The surface to be bound here is chemically mixed. Short greasy side chains lie along helices, interrupted by acidic residues and by small polar ones, with loops at the edges. A binder has to cover the greasy parts without burying charge unpaired, and it has to satisfy the polar groups in between. The target is a helix-turn-helix transcriptional regulator from Microvirga, a class of protein that typically uses this motif to bind DNA; the sequence may be one domain of it. The binder is a nanobody. Nothing was tested at the bench: the structures and the effects of each change all come from a structure prediction model.

Target sequence: MMLTHQKLWQAIDTVAENCSLTASGLARKCGLDATTFNASKRISPDGRERWPSTETLSKVLEVAGMDLVAFGELVNSLPENPKPQPQKRRREIVQEAAKA

Starting nanobody: QVQLQESGGGLVQAGGSLRLSCAVSGITLSTANLYWYRQAPGKQRELVAIILKNGLVRYADSAKGRFTISRDNTKNTVYLQMDNLKPEDTAVYYCNAFTRSGNYWGQGTQVTVSS

Residues are numbered sequentially along each chain, not by an antibody scheme. In the starting model, the binder's framework did much of the polar work. Y37 and W105 lay against target N18, with Y37 also hydrogen-bonded to it, and R45 reached the backbone of E17 and N18. From CDR3, F98 covered T14, L74, S77 and L78, while R100 formed a salt bridge with E80 and paired backbone to backbone with S77. In CDR2, L52 rested on E73 and R58 formed a salt bridge with D67.

The first variant combined L29I in CDR1, L52F in CDR2 and R100N in CDR3. It was predicted to strengthen binding, and all three changes were carried forward. Residue 29 had no steady target contact before or after. F52 kept the contact with E73 and added V69 and A70, whereas N100 gave up the salt bridge to E80 and kept only the backbone pairing with S77. The wider aromatic contact at 52 may have helped, but the three changes were not separated, so none can claim the gain.

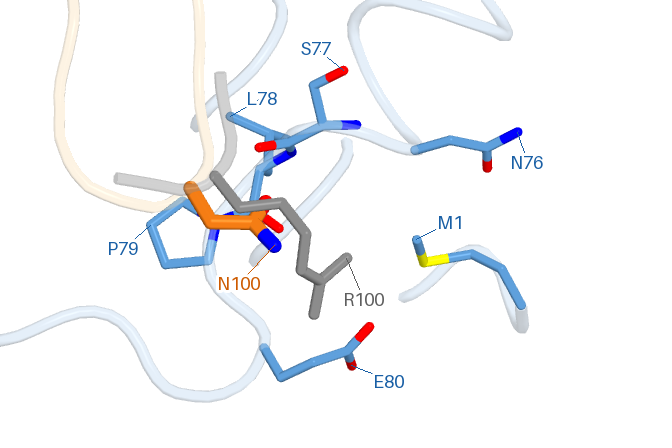
R100N, with the old side chain in gray, the new one in orange and target residues including S77, L78 and E80 in blue. The close-ups each come from a single predicted structure, whose polar contacts are dashed; the description keeps to bonds found in a majority of the models.

Next came Y35N, in CDR1. The change was predicted to destabilize the complex severely, and it was dropped. Y35 had only brushed target L74, and the model could not place the variant reliably, so there are no new contacts to read. The likely reason is the loss of a large aromatic side chain in favor of a small polar one.

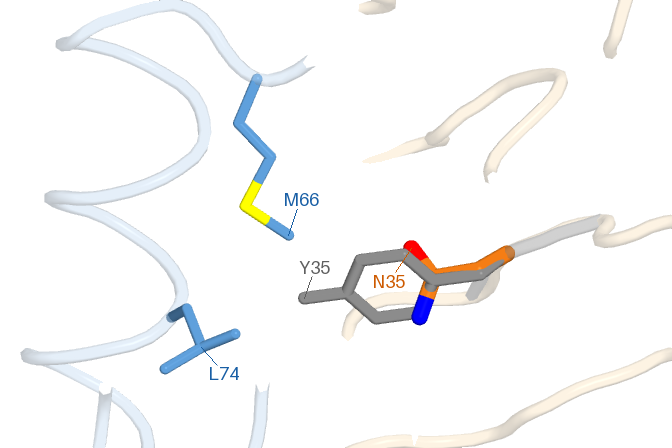
Y35N laid onto the earlier design's pose, near target M66 and L74.

N100S then tested the CDR3 position alone. Predicted affinity was essentially unchanged, and N100 stayed in the best design so far. The backbone pairing with S77 was there with either residue. Serine, like asparagine, is small and polar, which probably explains why the swap mattered so little.

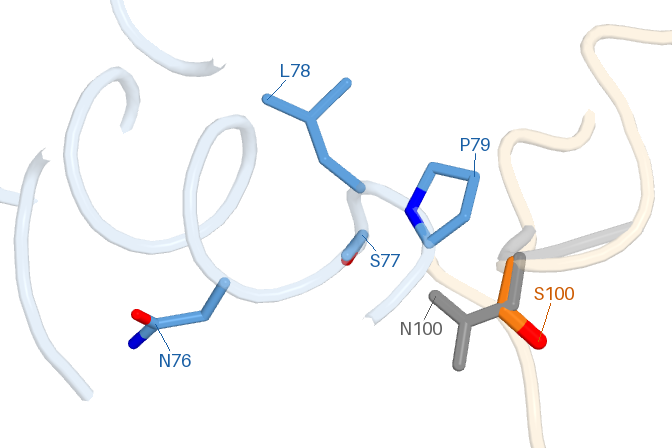
N100S, beside target N76, S77, L78 and P79.

In CDR2, F52W exchanged one aromatic residue for a larger one. The modelled interface deteriorated greatly, and F52 was kept. F52 had been lying against V69, A70 and E73; with tryptophan, no dependable placement emerged. The extra bulk was probably more than this spot could take.

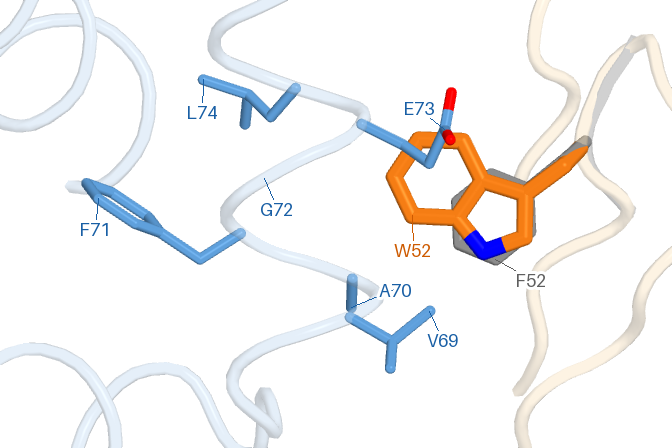
F52W laid onto the earlier design's pose, with target V69, A70 and E73 among the residues drawn.

N100M returned to CDR3 with a longer, greasy side chain. It was expected to hurt binding badly, and it was not kept. The asparagine had offered S77 a backbone pairing, but the methionine variant had no trustworthy pose in which to look for it. Trading a polar side chain for a hydrophobic one is the probable fault.

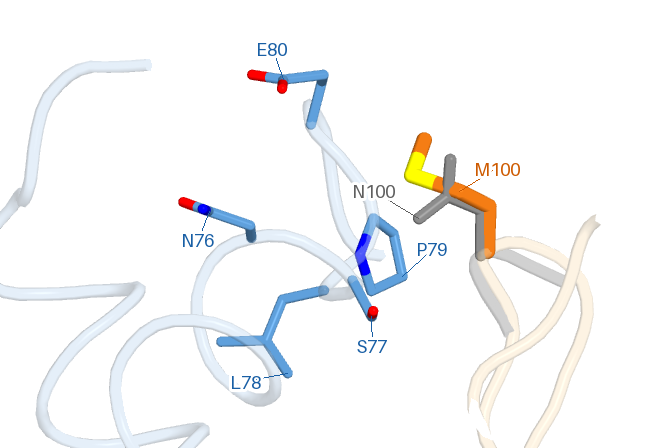
N100M laid onto the earlier design's pose, near target S77, L78, P79 and E80.

N54S made a small polar swap in CDR2. Predicted affinity was lower, though not drastically, and N54 remained. Neither residue held a steady contact with the target, so the contacts do not explain the loss.

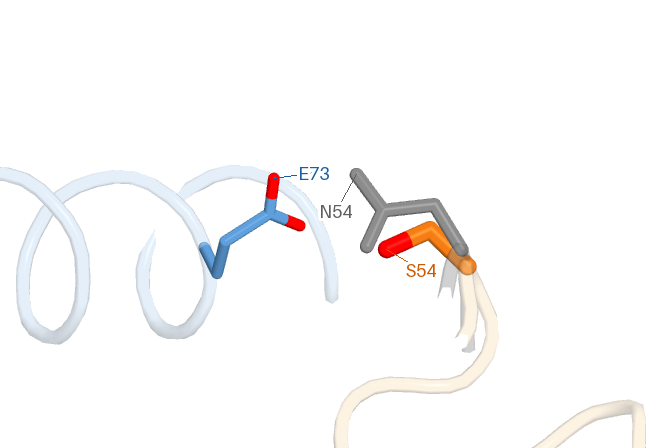
N54S, with target E73 drawn.

F98V shrank a hydrophobic side chain in the middle of CDR3. It was predicted to stabilize the complex by a large margin, and V98 joined the best design so far. Phenylalanine had touched T14, L74, S77 and L78; valine kept only T14 and L74. Elsewhere, Q39 gained a hydrogen bond to S20, and R45 now met S20 through its backbone instead of its side chain, while Q44 lost its bond to the backbone of V63. A smaller hydrophobic residue presumably suited this spot better, even with fewer direct contacts.

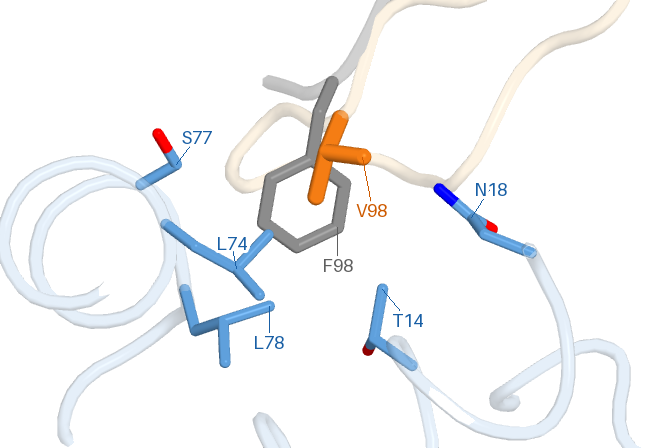
F98V, facing target T14, N18, L74, S77 and L78.

The next variant carried F52L and R58F in CDR2 together with N96D in CDR3. The combination was predicted to weaken binding severely, and none of it was kept. F52 had covered V69, A70 and E73, R58 had touched V69 and formed a salt bridge with D67, and N96 had hydrogen-bonded N18. The variant's own contacts could not be modelled with confidence. Losing the positive charge opposite D67 could have contributed, but the changes cannot be told apart.

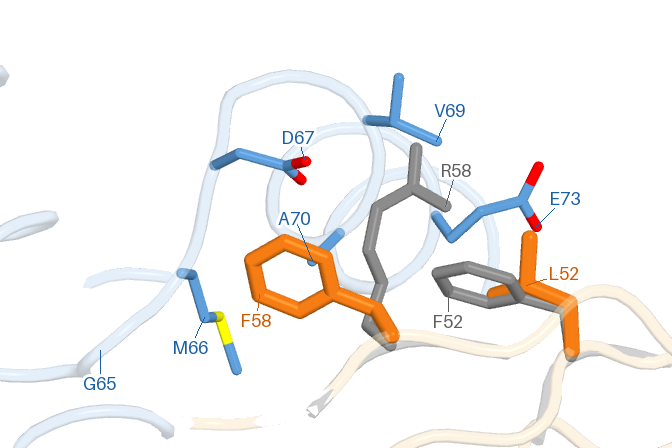
F52L and R58F laid onto the earlier design's pose, near target D67, V69, A70 and E73.

I50M in CDR2 was then joined with T99Q and N103S in CDR3. The modelled interface was much poorer, and the best design so far stood. I50 and T99 had made only marginal contact, with A70 and S77 respectively, while N103 had hydrogen-bonded both E17 and N18. The model was unsure where the altered residues sat, and nothing here shows which change did the harm.

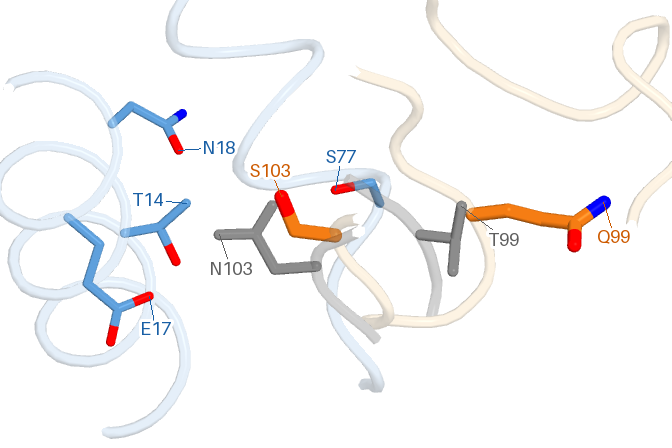
T99Q and N103S, with target T14, E17, N18 and S77 drawn.

Y35A revisited the CDR1 tyrosine with a small nonpolar residue. It was expected to hurt binding, by a clear but not extreme amount, and Y35 was retained. The tyrosine's light touches on M66 and L74 disappeared. N33 lost its hydrogen bond to E73 while N54 gained one there, and the bonds to S20 from Q39 and from the backbone of R45 were lost. As with Y35N, missing aromatic bulk is the likely cause.

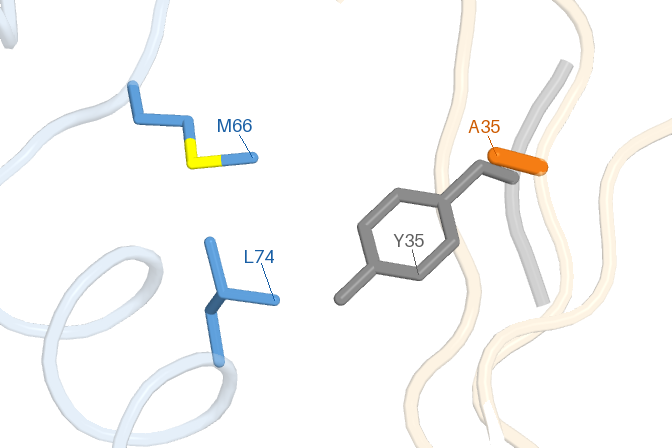
Y35A, near target M66 and L74.

L34M in CDR1 was combined with V98Q and N100S in CDR3. Together they were predicted to destabilize the complex strongly, and all three were rejected. Residue 34 had no steady contact either way. Q98 lost T14 but stayed against L74, hydrogen-bonding its backbone and also S77. S100 no longer paired with S77, and N33 and Q39 lost their bonds to E73 and S20. A polar side chain at 98 may be a poor match for greasy L74, though the combination leaves that open.

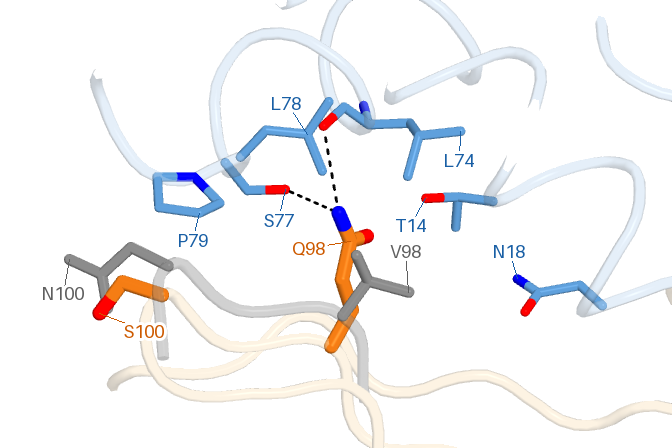
V98Q and N100S, with target T14, L74, S77 and P79 among the residues drawn.

N33H in CDR1, K53R in CDR2 and S101N in CDR3 were tried as a set. Predicted affinity was far lower, and the set was dropped. N33 had hydrogen-bonded E73 and S77; H33 concentrated on E73 and let S77 go. R53 lost the slight contact K53 had with E73, and N101 only grazed K83. Near S20, Q39 lost its hydrogen bond, and R45 swapped a backbone bond for a side-chain one. The lost bond to S77 may have mattered, but the contacts do not settle it.

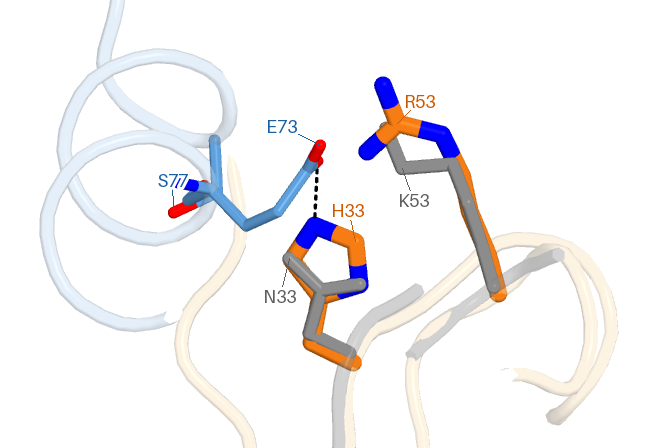
N33H and K53R, beside target E73 and S77.

N100V put a compact hydrophobic residue into the CDR3 position. It was predicted to weaken binding greatly, and N100 was kept. The backbone pairing with S77 survived and V100 even gained contact with P79, yet N33 lost its bond to E73, Y37 its bond to N18, and Q39 its bond to S20. This again suggests that a hydrophobic side chain does not belong here.

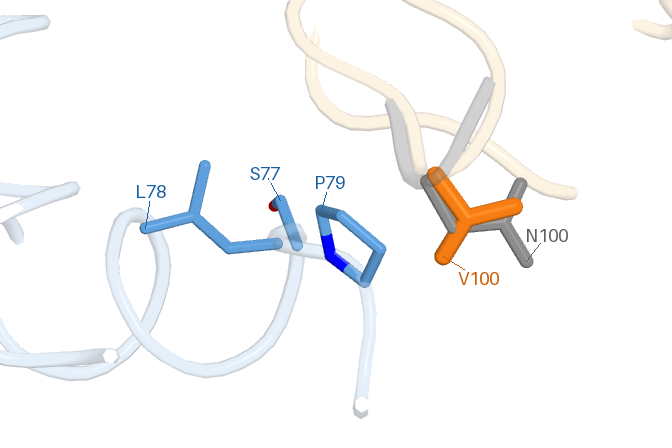
N100V, with target S77, L78 and P79.

N103V, also in CDR3, was tested by itself. The complex was predicted to be much less stable, and the asparagine stayed. N103 had hydrogen-bonded E17 and N18; the valine variant gave no reliable pose. Valine's side chain cannot form hydrogen bonds, which probably accounts for the loss.

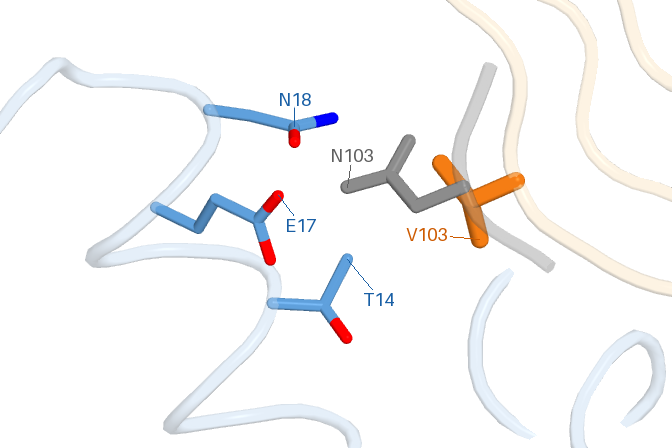
N103V laid onto the earlier design's pose, near target T14, E17 and N18.

A32N placed a polar residue in CDR1. The modelled interface improved plainly, and N32 was carried forward. Neither alanine nor asparagine held a steady contact with the target, and the only listed shift was that R45 no longer lay against S20. The contacts therefore do not account for the gain.

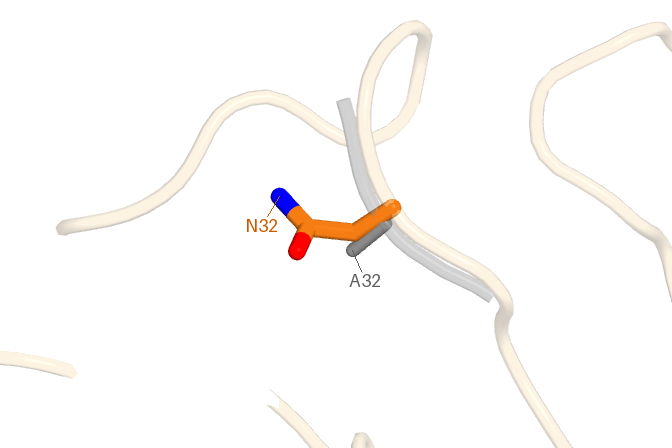
A32N, with no target residue close enough to be drawn.

R58K in CDR2 was paired with T99H and N100I in CDR3. This set was expected to hurt binding severely, and it was discarded. K58 preserved everything R58 had done, including the salt bridge with D67, and H99 touched S77 as lightly as T99 had. I100 kept the backbone pairing with S77 and added P79, but Q44 lost its bond to K29 and L47 its contact with M66. The hydrophobic isoleucine is a plausible culprit, though it was not isolated.

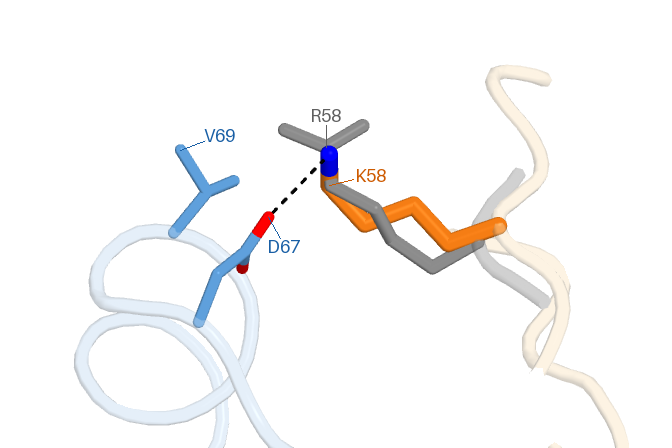
R58K, facing target D67 and V69.

F52Y and R58N in CDR2 were joined by N103D in CDR3. The trio was predicted to destabilize the complex by a wide margin, and the best design so far was unchanged. At stake were the hydrophobic cover over V69 and A70, the salt bridge to D67, and the hydrogen bonds to E17 and N18; no dependable pose showed what replaced them. N103D would bring a negative charge near acidic E17, a possible but unproven cause.

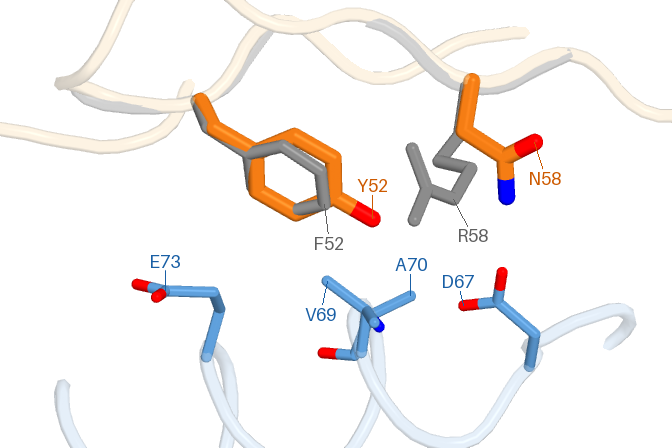
F52Y and R58N laid onto the earlier design's pose, near target D67, V69, A70 and E73.

F52N was tried with N100D and N103F, altering CDR2 and CDR3 together. Predicted binding was much weaker, and the three changes were abandoned. They replaced the residues that had covered V69 and A70, paired with S77, and hydrogen-bonded E17 and N18, and the variant could not be placed with confidence. A small polar side chain is a poor substitute for phenylalanine over V69 and A70, but the blame cannot be divided.

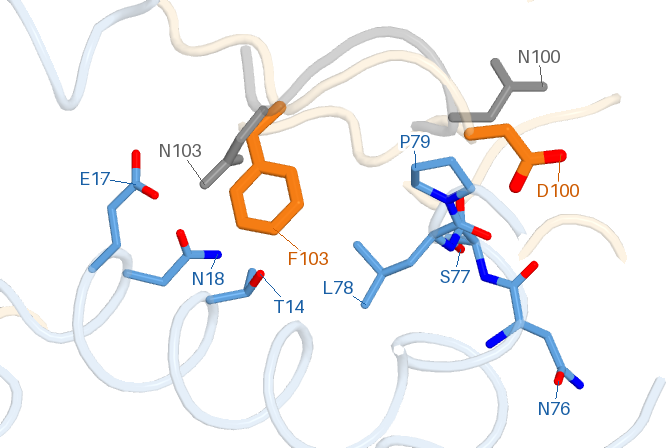
N100D and N103F laid onto the earlier design's pose, with target E17, N18, S77 and P79 among the residues drawn.

R58V in CDR2 was combined with V98K and N100S in CDR3. The modelled interface deteriorated sharply, and the variant was set aside. R58 had held D67 through a salt bridge and V98 had rested on T14 and L74; the replacements had no trustworthy placement. Valine cannot offer D67 a charge partner, which may be part of the problem.

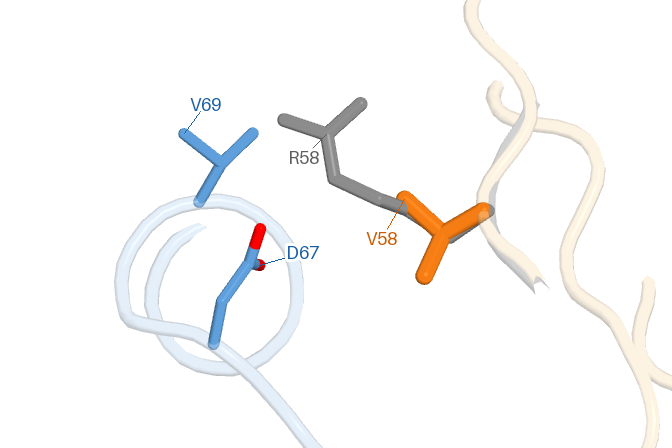
R58V laid onto the earlier design's pose, near target D67 and V69.

The overall best is therefore the starting nanobody with L29I, A32N, L52F, F98V and R100N. Its predicted affinity is far higher than that of the start, and the model is confident of its interface.

Final nanobody: QVQLQESGGGLVQAGGSLRLSCAVSGITISTNNLYWYRQAPGKQRELVAIIFKNGLVRYADSAKGRFTISRDNTKNTVYLQMDNLKPEDTAVYYCNAVTNSGNYWGQGTQVTVSS

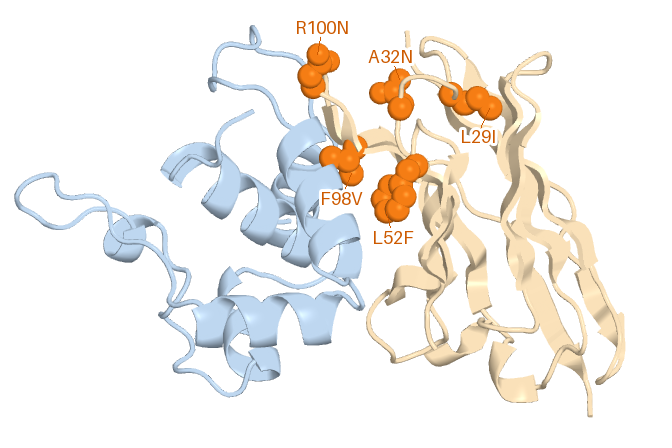
The whole final complex, target in pale blue and binder in pale orange, with the side chains that differ from the start as orange spheres.

What does this target want from a binder? Over V69 and A70, the predictions favor phenylalanine at binder position 52. Tryptophan failed there on its own, while leucine, tyrosine and asparagine failed only in company. Over T14 and L74, they favor a small hydrophobic residue at 98: valine clearly beat phenylalanine, and glutamine and lysine appeared only in losing combinations.

Position 100, beside S77, is best kept small and polar. Asparagine and serine were equivalent when compared directly, whereas methionine and valine were each strongly unfavorable. Keeping the backbone pairing with S77 was not enough to rescue valine. At 103, near E17 and N18, asparagine is favored; valine alone was costly, and serine, aspartate and phenylalanine were never isolated. Position 35 appears to need its tyrosine despite slight contact, since both asparagine and alanine did worse.

At 58, a positive charge facing D67 makes chemical sense, but every change there came with others, so its importance remains an inference. The same caution covers N33, which reaches E73 and S77. The framework residues Y37, Q39, Q44, R45, L47 and W105 hold the N18 to S20 stretch and its surroundings, and were never varied; keeping them is the prudent choice. Finally, positions without steady contact still deserve attention: A32N was predicted to help and N54S to hurt, for reasons the contacts do not reveal.